Editing a nanobody against ribosomal protein S6

A tyrosine on one strand of our target, 30S ribosomal protein S6 from Treponema pectinovorum, marks the place where the nanobody's CDR2 and CDR3 loops meet. Around it lie hydrophobic side chains, along with some acidic and basic ones. All structures and binding effects here are computed, not measured.

The target sequence: MRKYELMTIFPIEEDKFKTASDAVRAVLAKFGATVDKEESYGDRDLTYVINKNKRGRFLLLTVSANPAKISEIETQLKLTNNLLKWLFVKIEDEKNN

The starting nanobody: QVQLQESGGGLVQAGGSLKLSCTASGLTLSDYAMGWFRQIARKKREFVASIIFLGLIRNYLDSVKGRFIISRDDAKNTLYLQMNSLKPEDTAVYYCAAVRGGRLRLKPEDYSYWGQGTQVTVSS

Numbering runs sequentially along each chain and follows no antibody scheme. At the start, the binder's Ile52, Phe53, Ile57 and Leu104 gather around that tyrosine, Tyr41. Elsewhere in CDR2, Leu54 lies against the target's Met7, Lys85 and Leu87, and Leu56 against its Phe58. In CDR3, Arg100 meets the target's Val89 and Lys90, Gly102 its Glu5, and Arg103 its Glu5 and Glu39. This design is our first running best.

Step 1. Problem: Does S30R/R100L give the target a stronger partner than the running best? Solution: No, a weaker one is predicted. In CDR1, Arg30 settles against the target's Leu87, which serine only grazes. In CDR3, however, Arg100 rests on the target's Val89 and hydrogen-bonds to its Lys90 backbone, whereas leucine merely brushes Lys90 and Ile91. The binder's Arg103 also stops packing against the target's Glu5. Losing Arg100 is the likelier cost, though paired edits cannot prove it. Neither is kept.

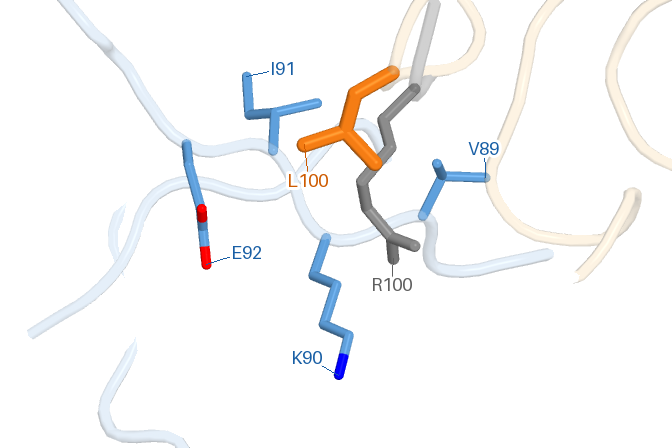
R100L near the target's Val89, Lys90 and Ile91, with the old side chain gray, the new one orange and target residues blue. Here and below, any dashes link polar atoms that lie close in one sampled model; the text goes by what most predictions agree on, which may be fewer bonds.

Step 2. Problem: Does R100G make this binder stickier to the target? Solution: No, it is modelled as less sticky and is dropped. Glycine gives up both the packing against the target's Val89 and the bond to its Lys90 backbone, leaving a faint touch on Ile91. This edit stands alone, so we can infer that Arg100 contributes, probably because its long stem packs while its tip donates a hydrogen bond.

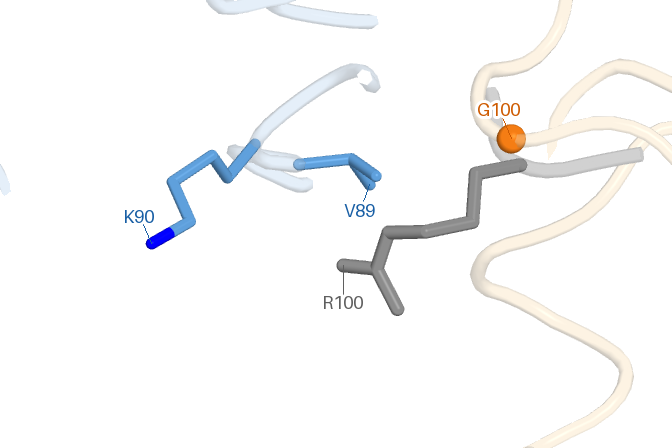
R100G beside the target's Val89 and Lys90.

Step 3. Problem: How does S30A/R103S look for binding? Solution: Very poor; predicted binding deteriorates sharply. Ala30, like serine, hardly reaches the target's Leu87. In CDR3, Arg103 forms salt bridges with the target's Glu5 and Glu39 and a hydrogen bond with Thr62, despite the positive Lys37 nearby. Ser103 manages only a hydrogen bond to Glu5. A short, neutral side chain seems a poor answer to this acidic pair, and the starting design stays.

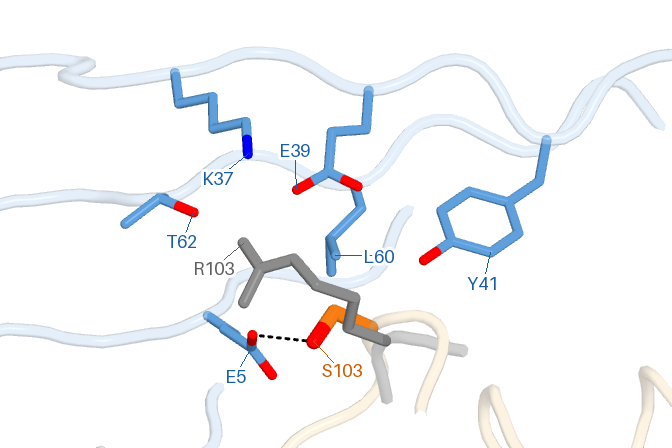
R103S among the target's Glu5, Lys37, Glu39 and Thr62.

Step 4. Problem: True or false: S30R/G102L would boost the binder's affinity for the target. Solution: True, predicted affinity goes up, and both edits enter the running best. Leu102 retains glycine's backbone hydrogen bond to the target's Glu5 and adds packing against Glu5, Met7, Leu87 and Val89, while Arg30 leans on Leu87. The binder's Phe53 shifts from the target's Thr8, Tyr41 and Leu59 to Trp86 and Leu87. Leucine plausibly covers hydrophobic surface that glycine leaves bare, but neither edit can claim the gain alone.

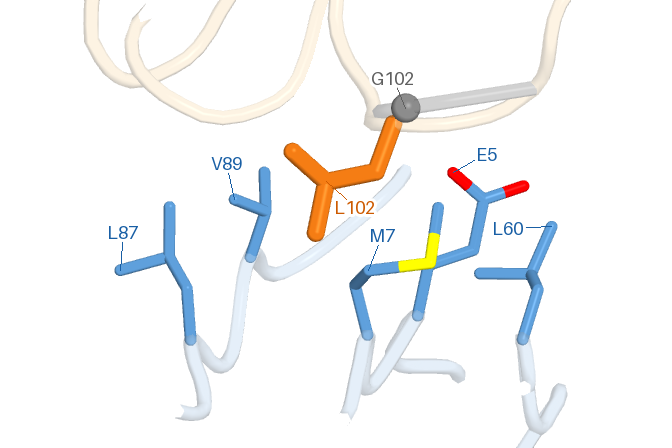
G102L with the target's Glu5, Met7, Leu87 and Val89.

Step 5. Problem: If we swap in L102H/R103S, does the binder hold onto the target any differently? Solution: Yes, it is predicted to lose much of its hold, so we discard the pair. His102 reaches the same target residues as leucine. Ser103 hydrogen-bonds to the target's Glu5 but forfeits the salt bridges and the contacts with Leu60 and Thr62. A new salt bridge from the binder's Arg105 to Glu5 does not rescue the design. As in step 3, suspicion falls on R103S, although histidine's polarity may add to the cost.

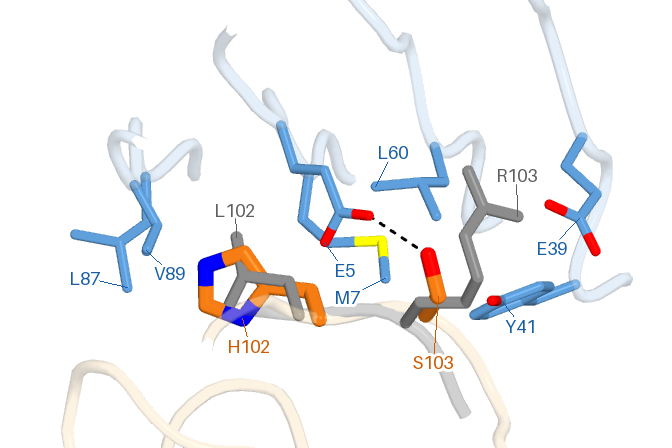
L102H/R103S with the target's Glu5, Met7, Glu39 and Leu60.

Step 6. Problem: Could L56F give the target a stronger partner than the running best? Solution: Yes, the prediction is a stronger partner, and the edit is carried forward. In CDR2, Leu56 by now touches the target's Tyr48, Phe58 and Lys85. Phenylalanine keeps these and extends to Ile9, Thr47 and Ile50, although the binder's Ile57 loses contact with the target's Met7. The broad, nonpolar ring appears to fill the space between the target's strands and loop more fully.

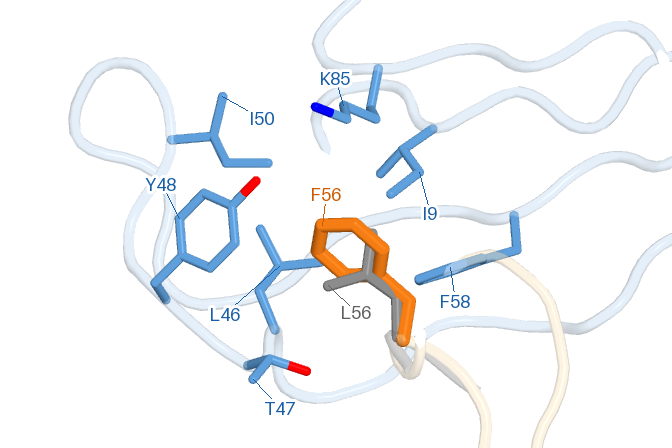
L56F among the target's Ile9, Thr47, Tyr48, Ile50, Phe58 and Lys85.

Step 7. Problem: Does L106T make the binder stickier? Solution: No, it is modelled as about equally sticky. Neither leucine nor threonine at this CDR3 position makes lasting contact with the target, which probably explains the indifference. The running best keeps Leu106.

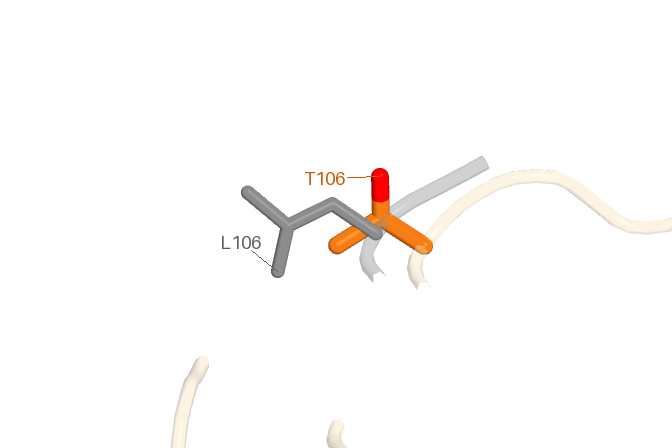
L106T, with no target residue near enough to draw.

Step 8. Problem: How does F56Q/R100D look for binding? Solution: Very poor; computed binding falls steeply, and neither edit survives. Gln56 hydrogen-bonds to the target's Thr47 and still touches Phe58, but lets go of Ile9, Tyr48, Ile50 and Lys85. Asp100 loses arginine's contacts and brings a negative charge near the target's Glu92. The binder's Phe53 and Leu102 also part from Lys85 and Glu5, respectively. Lost packing and charge repulsion may both contribute.

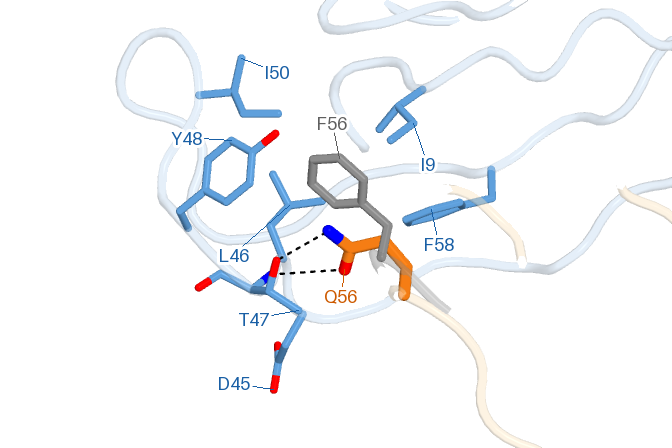
F56Q near the target's Ile9, Thr47, Tyr48 and Phe58.

Step 9. Problem: True or false: R30H/F56G would raise affinity. Solution: False; predicted affinity goes far down, and the running best stands. His30 still lies against the target's Leu87, but Gly56 vacates the ring's whole niche and only skims Arg44. The binder's Ile52 and Ile57 pick up the target's Tyr41 and Met7, respectively, while its Leu54 slips off Leu87. The missing ring is the most plausible cause.

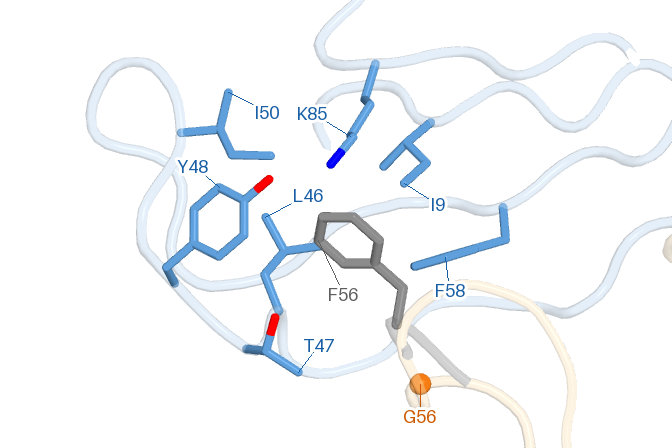
F56G with the target's Ile9, Tyr48, Ile50 and Phe58.

Step 10. Problem: With L54V/F56Y swapped in, does the binder hold on any differently? Solution: Yes, its modelled hold weakens, so both edits are set aside. In CDR2, the shorter Val54 scarcely reaches the target's Leu87, where leucine sits snugly. Tyr56 keeps Ile9, Phe58 and Lys85 but trades Thr47, Tyr48 and Ile50 for Leu46, and the binder's Ile52 gains the target's Tyr41. The cost could come from valine's short reach, from accommodating tyrosine's hydroxyl, or from both.

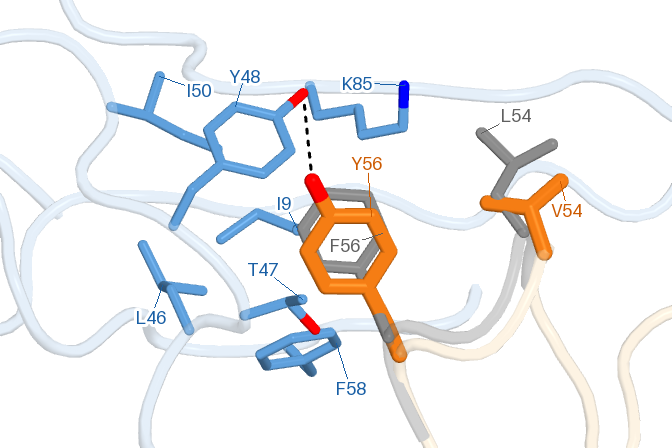
L54V/F56Y near the target's Ile9, Leu46, Phe58 and Lys85.

Step 11. Problem: Does D110E offer the target a stronger partner than the running best? Solution: No, an equivalent one is predicted. The edit lengthens a CDR3 side chain and preserves its charge, and neither version steadily engages the target. Asp110 stays.

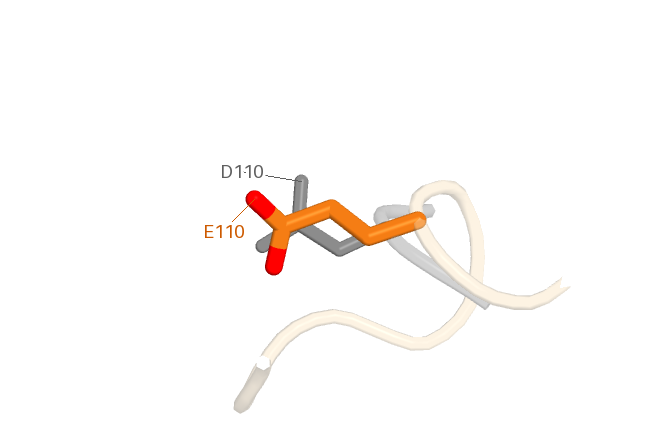
D110E, with no target residue within drawing range.

Step 12. Problem: Is the binder stickier with R100K/G101N? Solution: No, it is computed to be far less sticky, and we keep neither edit. Lys100 preserves the charge and the packing against the target's Val89, but not the bond to its Lys90 backbone. Next door, Asn101 touches the target only lightly, as glycine does. The contacts hardly account for so large a drop; perhaps the loop also relies on glycine's backbone freedom.

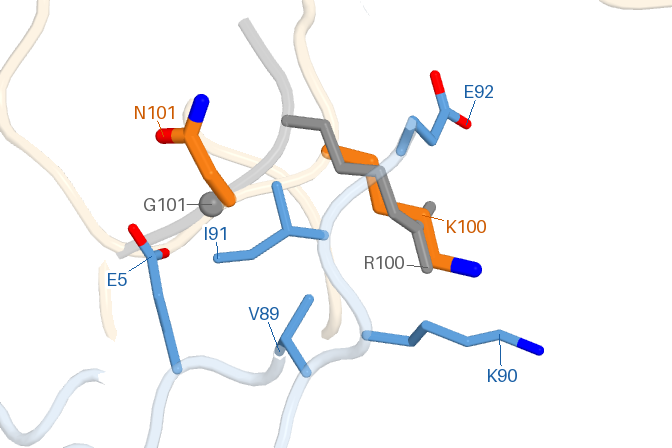
R100K/G101N beside the target's Glu5, Val89, Lys90 and Ile91.

Step 13. Problem: How does T28I look for binding? Solution: Unremarkable, with predicted binding essentially unchanged. This CDR1 position has no stable target contact before or after, so the added hydrophobic surface presumably finds nothing to cover. Thr28 remains.

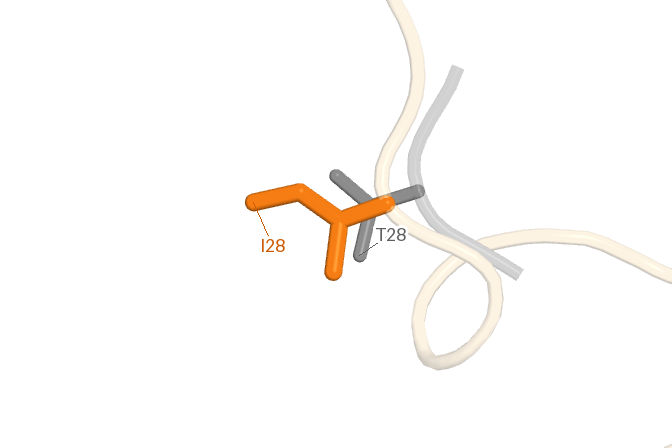
T28I, with no target residue close enough to appear.

Step 14. Problem: True or false: R58T would boost affinity. Solution: False; predicted affinity stays about level, and the edit is not adopted. In CDR2, the binder's Arg58 has no steady partner on the target, and threonine just grazes the target's Arg44. Unlike the arginines at 100 and 103, this one seems to have little to lose.

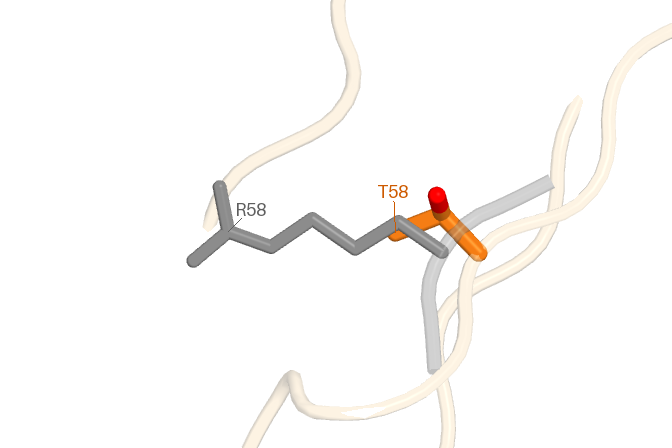
R58T, with no target residue near enough to show.

Step 15. Problem: If we swap in D31E/R103W, does the binder's hold change? Solution: Yes, it is predicted to loosen greatly, so the pair is dropped. In CDR1, Glu31 brushes the target's Val89 just as aspartate does. Trp103 lies against the target's Glu5, Lys37, Glu39 and Leu60 and hydrogen-bonds to Glu5, but the salt bridges and the Thr62 bond vanish. The binder's Leu102 exchanges packing against Glu5 for Leu60 and gains a backbone bond to Tyr41. Bulk apparently cannot replace charge here.

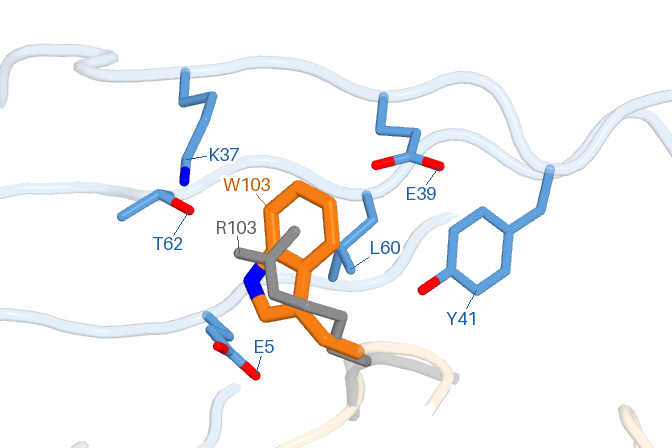
R103W among the target's Glu5, Lys37, Glu39, Leu60 and Thr62.

Step 16. Problem: Would F53L/L102Y give the target a stronger partner than the running best? Solution: No, a far weaker one is expected, and the running best stands. In CDR2, Leu53 keeps the target's Met7, Phe58 and Leu87 but loses Ile9, Lys85 and Trp86, and the binder's Phe56 also leaves Ile9. Tyr102 retains leucine's contacts and adds the target's Phe88, while Arg103 gains packing against Glu39. Thinner packing around position 53 is a reasonable explanation, though tyrosine may share the blame.

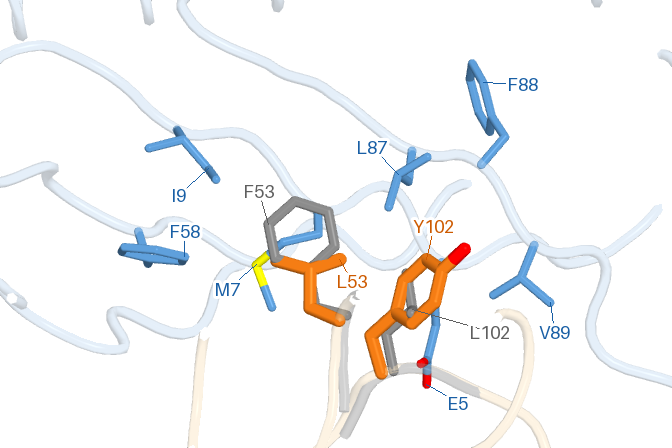
F53L/L102Y with the target's Met7, Ile9, Phe58, Leu87 and Phe88.

Step 17. Problem: Does G55L/G101V make the binder stickier? Solution: No, it is predicted to be far less sticky and is discarded. In the running best, Gly55 in CDR2 lightly touches the target's Thr47, and Gly101 in CDR3 its Glu5, Val89 and Ile91. The variant cannot be placed reliably on the target, so we have no new contacts to interpret. Bulky side chains may disturb loop shapes that glycine permits, but that is conjecture.

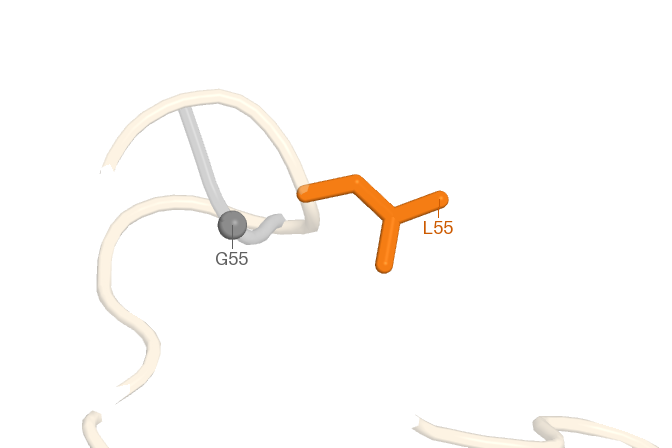
G55L, with no target residue close enough to include.

The best design overall carries S30R/L56F/G102L, from steps 4 and 6. It is predicted to bind better than the start, and its interface is modelled with confidence.

Its sequence: QVQLQESGGGLVQAGGSLKLSCTASGLTLRDYAMGWFRQIARKKREFVASIIFLGFIRNYLDSVKGRFIISRDDAKNTLYLQMNSLKPEDTAVYYCAAVRGLRLRLKPEDYSYWGQGTQVTVSS

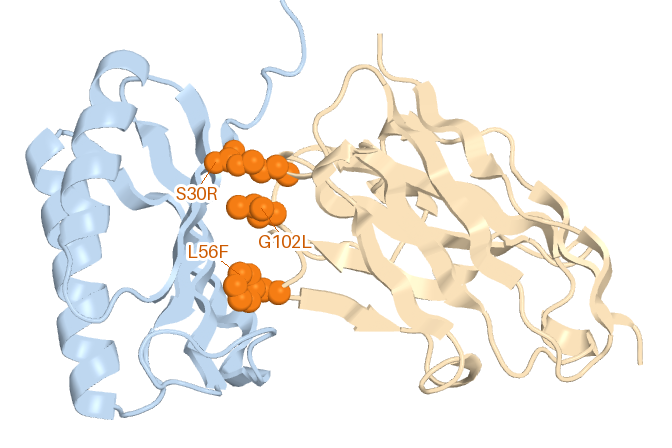
The whole final complex, with the target pale blue, the binder pale orange and the side chains that differ from the start as orange spheres.

What, then, does this target want from a binder? In CDR2, the predictions favor nonpolar aromatic rings: Phe53 over the strands around the target's Met7, Phe58 and Leu87, and Phe56 reaching toward its Ile9, Tyr48 and Ile50. Beside them, the binder's Leu54 covers Leu87, and its Ile57 joins Leu104 of CDR3 on Tyr41. The predictions also favor leucine at 102, against the target's Met7, Leu87 and Val89, together with arginine at 30, although their shares of the gain are unresolved.

For the polar contacts, the predictions favor arginine at 103, to pair with the target's Glu5 and Glu39, and at 100, to lie along its Val89 and bond to its Lys90 backbone. They argue against replacing either arginine, shrinking either ring or making position 56 polar, and more tentatively against replacing Gly55 or Gly101. Most of these warnings rest on paired edits. The edits tried at binder positions 28, 58, 106 and 110, which have little or no contact with the target, leave predicted binding about where it is.